Q: A tyrosine sits in a loop of the target, touched by both helices of a 65-residue minibinder. Which proteins are these?

A: The target is an HTH LytTR-type domain-containing protein from Spirosoma, possibly just one domain of it. Every structure and binding outcome here is computed, not measured.

Q: These are the starting sequences.

Target: MKRLPGKRGEHHYDPQQVLYLTGHINYSFLHLLNGEVVMSCRTLKWFEDQWPQFLRVHKKVLINQTYIASCKPAGNSTDTNYITMINDTSFEIARRRVPGVLNLLAQLELMSA

Binder: SERAFRRTIRRLLIWMRQEVPDDEEFRRVVREDAVQIGRRLGVSDDEALRIADELIDRFLRKLAQ

Predicted complex (target, then binder):
């Protein structure tokens, strides 16, 4: 049987199939590797606590570190930090989160070298 | 690009192995995901599978050491 996201309301999703999540106060949207978007009744916090491979880069954005394509500055050599996913979607990293995210990205590059 | 594809697969292997300890099932699910990842990164299905198999074999050999 093919791996597929779990049934709605059962909270059983395969995290490897999720590129990133975007959040609202009471719910989240899962953006899947295959291009589908699924709504969940759980918050980003709930997924963050369950899925250690995911990285909180913004108040409303949780990304799968497996699927980061690049981290690039906007403009010249200033350290403005955007993360682009393998589907070309880009997110700005919230300023207070930048040190932690850059540290994890450095570790990720060493592990995947 | 192929470079980006290989990097992504290497990351996938680390996380997928924690979920799937059986070697046959591990290879099957990685190959399935590799095709989808390849489509995002401009790698053909056949190339995605060939590269995934190469990287899986390398990964499993390192674990055996």
């Amino acid at each position: 049987m093919k791996r597929l996201p779990g049934k709605r309301g059962e909270h059983h999703y395969d995290p490897q199939q999720v590129l990133y999540l975007t959040g609202h106060i009471n719910y989240s949207f899962l953006h899947l590797l295959n291009g589908e978007v699924v709504m969940s009744c759980r918050t980003l916090k709930w997924f963050e606590d369950q899925w250690p491979q995911f990285l909180r880069v913004h108040k409303k954005v949780l990304i799968n570190q497996t699927y980061i394509a690049s981290c690039k500055p906007a403009g010249n050599s200033t350290d403005t930090n955007y993360i682009t996913m393998i589907n070309d979607t880009s997110f700005e990293i919230a300023r207070r989160r930048v040190p932690g995210v850059l540290n994890l990205l450095a570790q990720l590059e060493l592990m995947s070298a | 690009s192929e470079r980006a594809f290989r990097r992504t697969i290497r990351r996938l292997l680390i996380w997928m192995r924690q979920e799937v300890p059986d070697d046959e099932e591990f290879r099957r699910v990685v190959r399935e995901d590799a095709v989808q990842i390849g489509r995002r990164l401009g790698v053909s299905d056949d190339e995605a599978l060939r590269i995934a198999d190469e990287l899986i074999d390398r990964f499993l050999r390192k674990l055996a050491q």

How do they meet?

A: The tyrosine is target Y67, contacted by binder T8 and I37. The binder's first helix also lies against target Q16, P52, Q53 and T66, and its second against target L33, I86 and N87. Each mutant is compared with the template, the best design so far.

Q: How does binder D33E change affinity for the target?

A: It is predicted to lower it. Binder D33, in the second helix, forms a salt bridge with target R3 and rests on target L33. Glutamate only grazes target Q16, Q17, L33 and Y67, and binder V29 also loses hold of target R3. The charge is unchanged, so the extra length probably fits poorly.

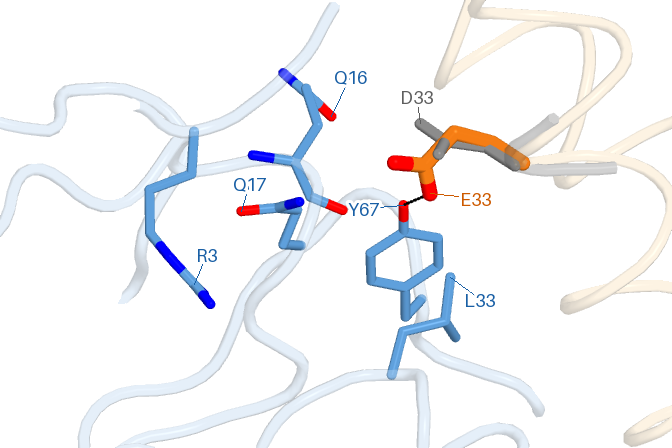
Binder D33E near target R3, Q17 and L33, with the old side chain gray, the new one orange and target residues blue. Dashes in these pictures mark polar contacts in a single prediction; the discussion ignores those that don't recur across predictions.

Q: After L12E, does the binder attach better?

A: No, far less well in the prediction. Binder L12, in the first helix, lies against target T66, and the glutamate mutant has no reliable docked position. Burying a charge in place of leucine is probably costly.

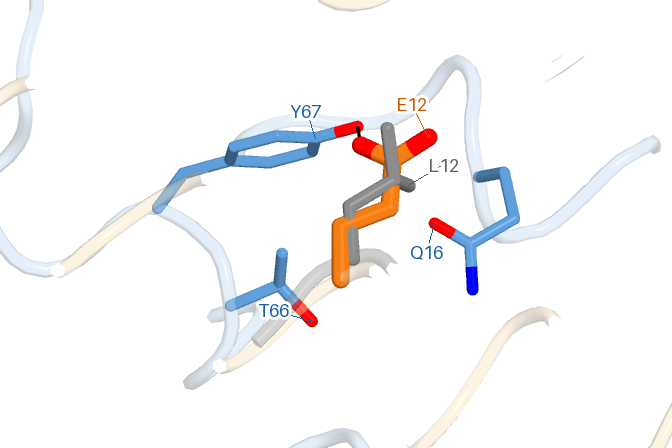
Binder L12E with target Q16, T66 and Y67.

Q: Does the M16F mutant bind more tightly or more loosely than the template?

A: Much more loosely, as modelled. Binder M16, in the first helix, rests on target Q16. With phenylalanine, the complex cannot be placed with confidence. A rigid ring with no polar group may suit this polar patch badly.

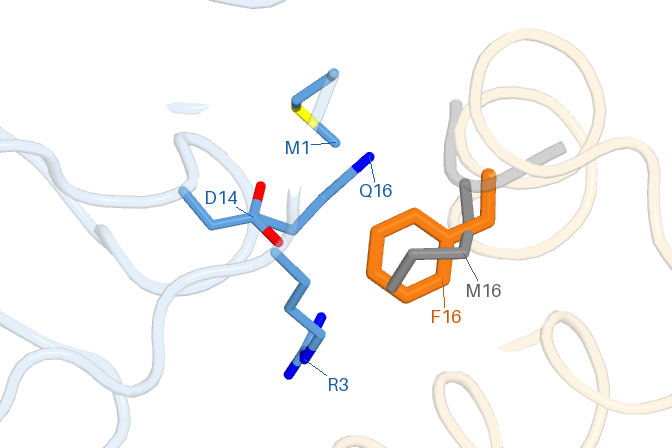
Binder M16F with target R3, D14 and Q16.

Q: What does R40I do to affinity?

A: It raises predicted affinity greatly, and this mutant becomes the template. Binder R40, in the second helix, hydrogen-bonds to the backbone of target L33 and lies over target I86 and N87. Isoleucine keeps only the packing, while binder I14 and I37 lose contact with target M111 and I86, respectively. Despite those losses, a compact hydrophobic side chain seems to suit this patch better than a long, charged one.

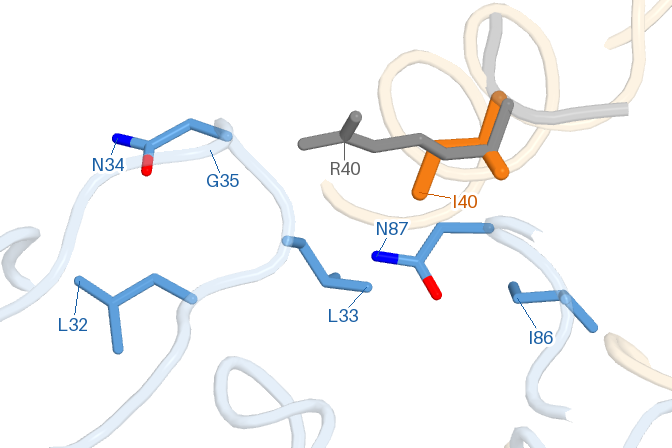
Binder R40I with target L33, I86 and N87.

Q: Does the binder hold on better with W15I?

A: No, it is expected to hold far less well. Binder W15, in the first helix, covers target P52 and Q53. Isoleucine touches target Q16 and Q53 but misses the proline. Binder I14 regains target M111, while binder R11 loses its hydrogen bond and packing with target S112. The broad indole ring probably provides coverage that isoleucine cannot.

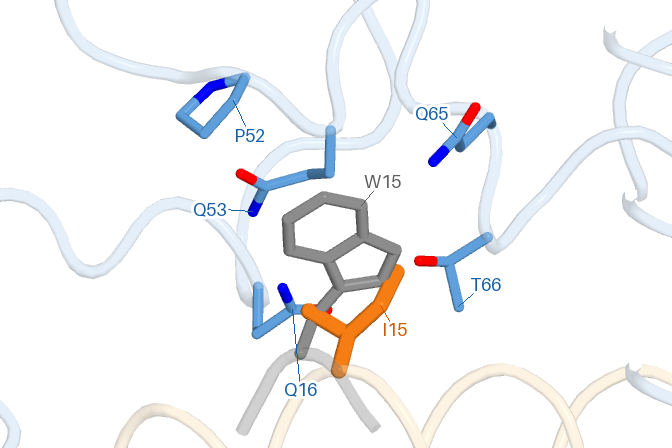
Binder W15I with target Q16, P52 and Q53.

Q: Is binding tighter or looser with D33E, now that binder I40 is present?

A: Looser again, by the prediction. The salt bridge to target R3 and the packing on target L33 give way to contact with target Q16. The longer side chain also puts its negative charge near target D14, where repulsion is likely.

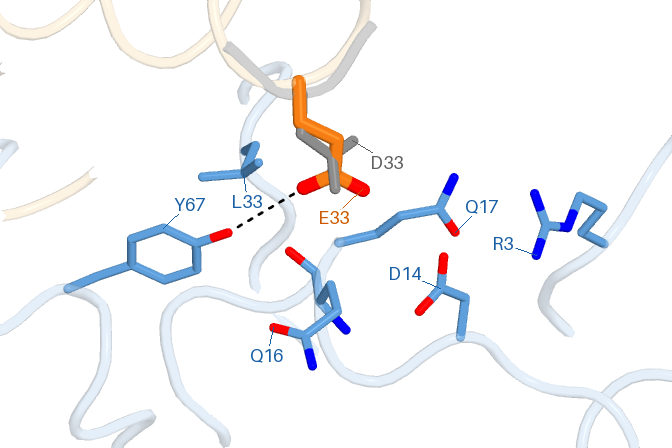
Binder D33E with target R3, D14, Q16 and L33.

Q: How does I40A affect affinity?

A: Computed affinity falls sharply. Binder I40 lies against target I86 and N87, whereas alanine reaches only I86. A single methyl group is apparently too small to fill the space.

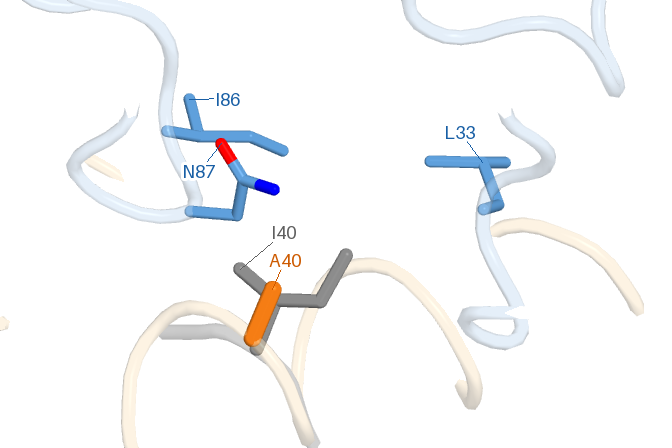
Binder I40A with target L33, I86 and N87.

Q: Does L41Y make the binder attach better?

A: No, modelled attachment is much weaker. Binder L41, in the second helix, touches target I86, and so does tyrosine. Binder I14 picks up target M111, but binder Q36 leaves target L33. The bulky ring may shift the helix, though these small changes do not explain so large a drop.

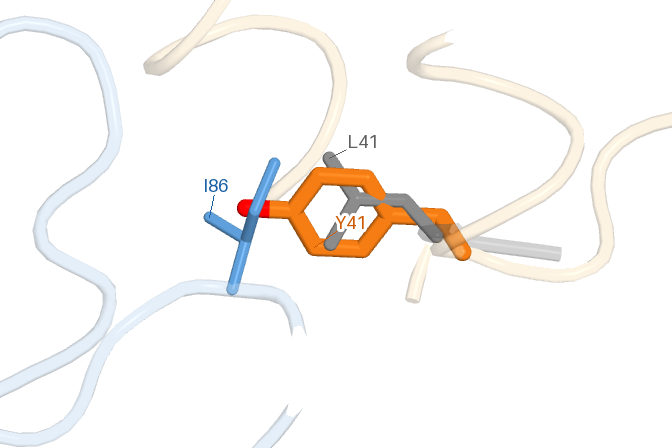
Binder L41Y with target I86.

Q: Does the M16Y mutant bind more tightly or more loosely?

A: More tightly, in the prediction, so it is the new template. Methionine touches only target Q16. Tyrosine keeps that contact, lies against target D14 and hydrogen-bonds to target R3 and D14. Binder I14 gains target M111 and binder W15 gains target Q16, while binder R11 loses its hydrogen bond to target S112. The hydroxyl may make a ring acceptable here, although the phenylalanine mutant also differs at binder position 40.

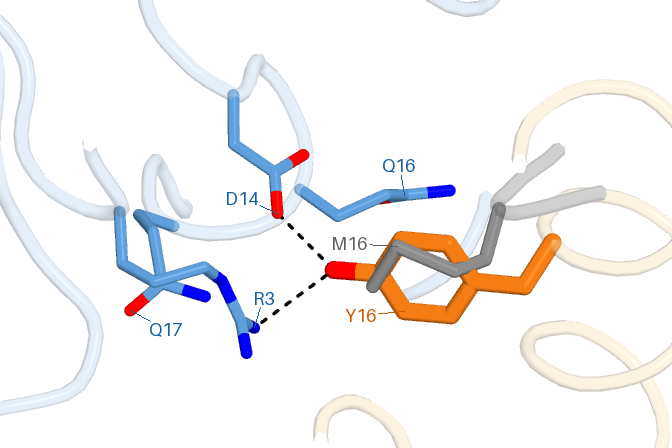
Binder M16Y with target R3, D14 and Q16.

Q: How does E32G change affinity?

A: It probably leaves it about unchanged in the model, and the template stays. Binder E32, in the second helix, has a salt bridge with target R3 in this template, while glycine makes no lasting contact. That bridge seems to add little, as is common for charge pairs exposed to water.

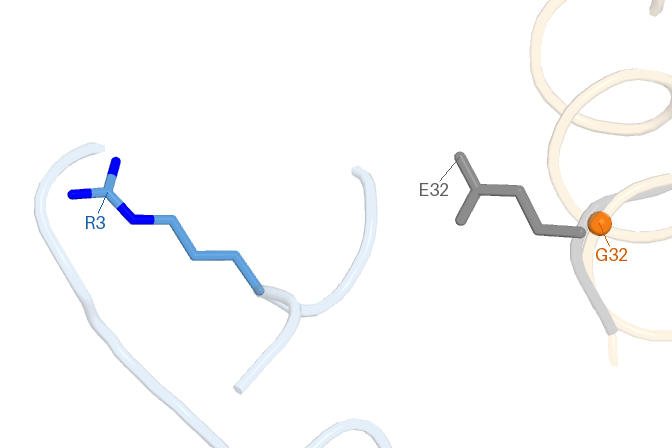
Binder E32G with target R3.

Q: With binder Y16 in place, does I40A improve attachment?

A: No, predicted attachment is again far poorer. Binder I40 now spans target L33, I86 and N87, and alanine leaves no dependable binding arrangement. The tyrosine apparently cannot make up for the lost hydrophobic bulk.

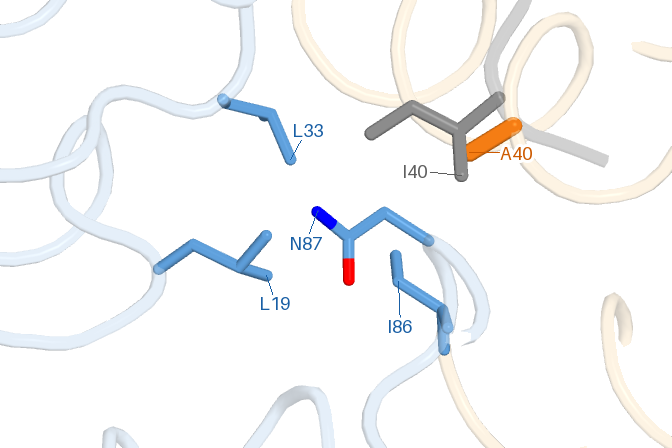
Binder I40A with target L33, I86 and N87.

Q: Is the Y16N mutant a tighter or looser binder?

A: Neither; it is expected to bind about as well, so tyrosine stays. Asparagine touches target Q16 but drops the interactions with target R3 and D14. Binder V29 and E32 also lose target R3, and binder W15 loses target Q16, while binder R11 recovers its hydrogen bond to target S112. Tyrosine's hydrogen bonds therefore look dispensable.

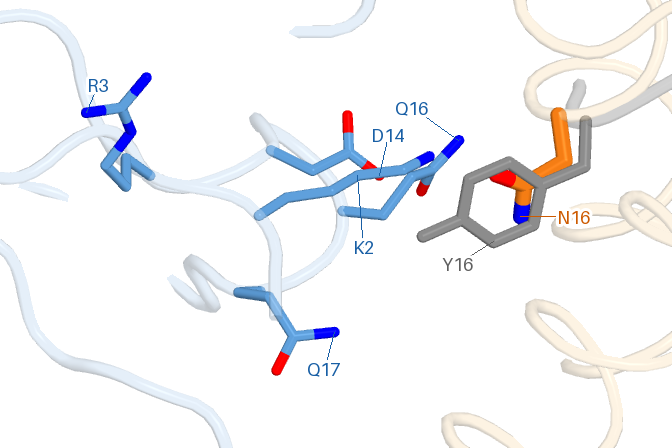
Binder Y16N with target R3, D14 and Q16.

Q: What happens to affinity with D33T?

A: It is predicted to rise, and this mutant takes over as template. Here binder D33 pairs with target R3 and hydrogen-bonds to target Q17, but sits close to the negative target D14. Threonine keeps only the bond to Q17, which binder Q36 now also hydrogen-bonds. Binder Y16 loses its bond to target R3, and binder W15 its contact with target Q16. Removing the repulsion plausibly outweighs the lost salt bridge, which fits glutamate's poor showing.

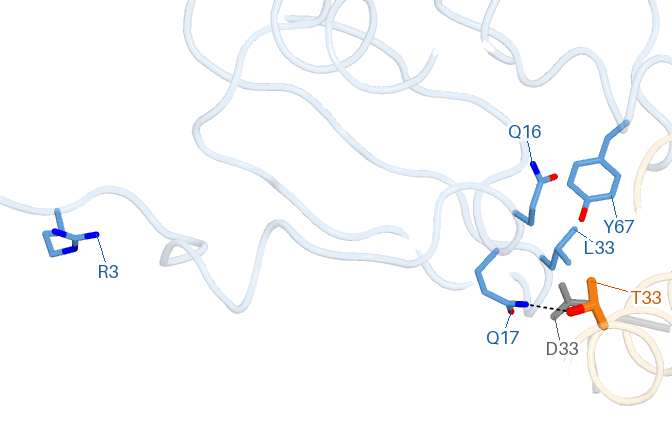
Binder D33T with target R3, Q17 and L33.

Q: After Q36L, does the binder attach better?

A: No, about as before in the model, so glutamine remains. Binder Q36, in the second helix, hydrogen-bonds to target Q17 and rests on target L33. Leucine keeps the packing, and binder Y16 gains a hydrogen bond to target Q17, perhaps compensating.

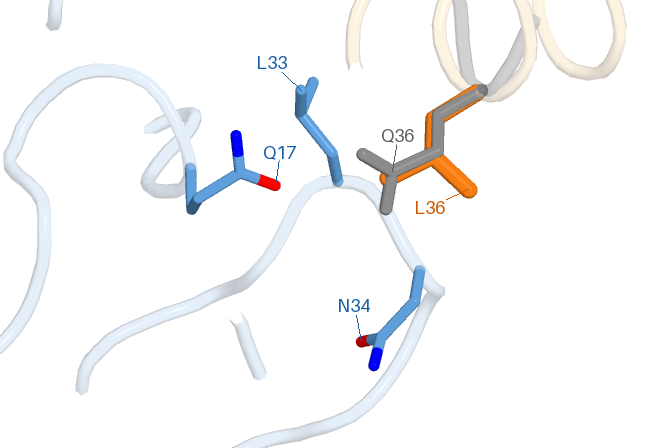
Binder Q36L with target Q17 and L33.

Q: Does Y16V tighten or loosen binding?

A: Neither, as computed, and the template stands. Valine keeps tyrosine's contact with target Q16 but gives up target D14. Binder T33 and Q36 lose their hydrogen bonds to target Q17, while binder V29 gains target Q16 and binder E19 no longer sits near target D14. These changes may cancel, and even a small nonpolar side chain seems to serve.

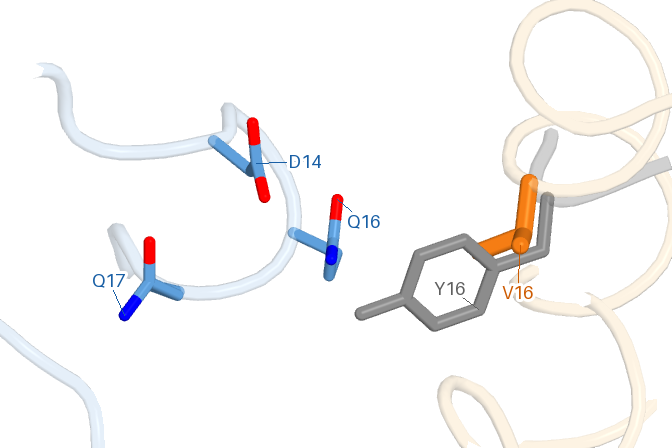
Binder Y16V with target D14, Q16 and Q17.

Q: How does E19Q alter affinity?

A: Predicted affinity hardly moves, so the mutation is not kept. Binder E19, in the first helix, touches target P15 and brings a like charge near target D14. Glutamine hydrogen-bonds to D14 instead and leaves P15. The friendlier pairing may be offset by the lost packing.

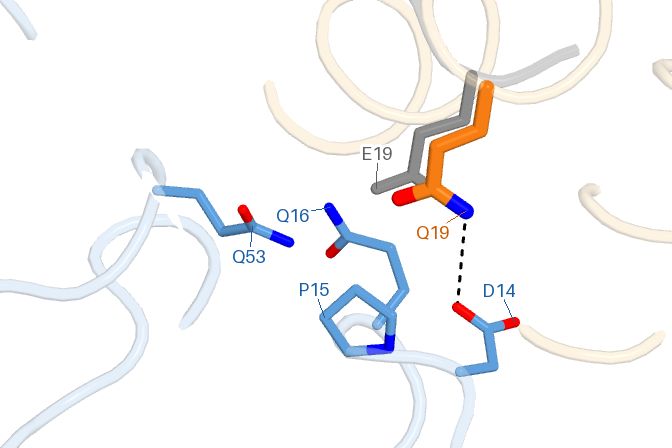
Binder E19Q with target D14 and P15.

Q: Does the binder attach better with L41Q?

A: No, it is modelled to attach about as well, and leucine stays. Both side chains touch target I86. Set beside the tyrosine result, this suggests that size and shape matter more than polarity here.

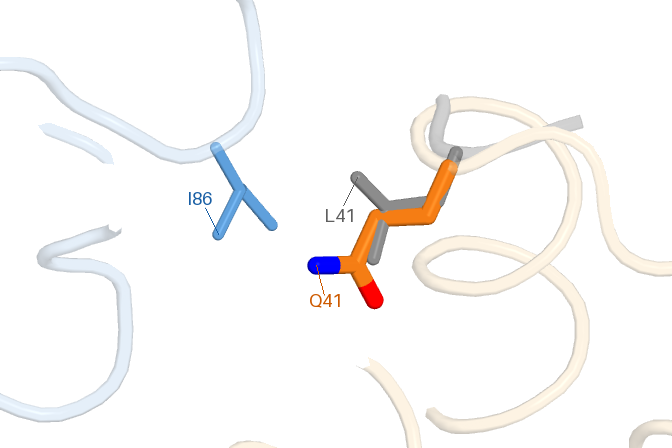
Binder L41Q with target I86.

Q: Does the Y16T mutant bind more tightly or more loosely than the template?

A: Neither; predicted binding is similar, and the template is unchanged. Tyrosine hydrogen-bonds to target D14 and lies against target D14 and Q16, whereas threonine has no persistent contact. Direct contacts therefore do not fully explain tyrosine's advantage over methionine.

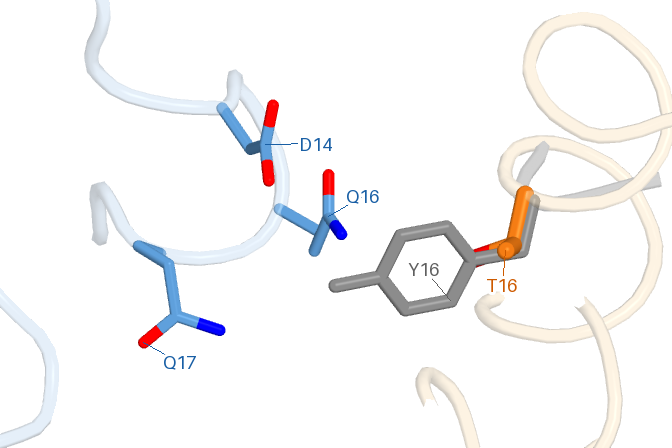
Binder Y16T with target D14, Q16 and Q17.

Q: Which design comes out best overall?

A: The one carrying R40I, M16Y and D33T. It is predicted to bind far better than the starting design, with a confidently modelled interface.

Its sequence is: SERAFRRTIRRLLIWYRQEVPDDEEFRRVVRETAVQIGRILGVSDDEALRIADELIDRFLRKLAQ

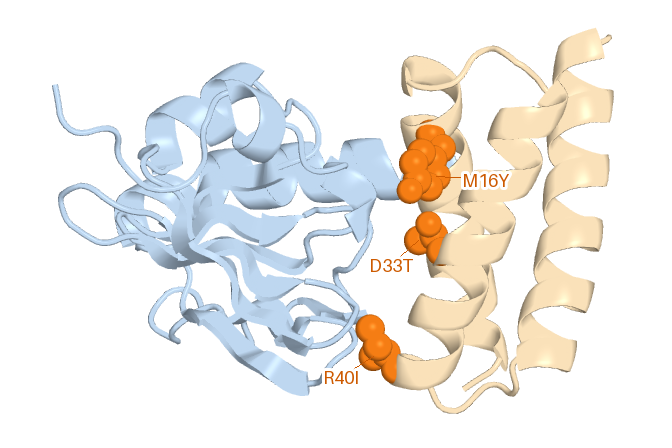
The whole final complex, with the target pale blue, the binder pale orange and the side chains that differ from the start as orange spheres.

Q: What does this target want from a binder?

A: The predictions favor a branched hydrophobic side chain at binder position 40, covering target L33, I86 and N87. Isoleucine does far better there than arginine or alanine. In the first helix, they favor keeping binder L12 against target T66 and binder W15 over target P52 and Q53. At binder position 33, a short, neutral hydrogen-bonding residue facing target Q17 is preferred.

Binder R7, R10 and R11 hydrogen-bond to the target backbone, and binder T8 and I37 flank target Y67, but no mutant tests their importance. Binder position 16 accepts tyrosine, asparagine, valine or threonine about equally, and positions 19, 32 and 36 each tolerate a substitution. Position 41 takes leucine or glutamine.

The predictions argue against glutamate at binder positions 12 and 33, isoleucine at 15, phenylalanine at 16, alanine at 40 and tyrosine at 41. They also suggest that salt bridges to target R3 are worth less than snug packing around target I86.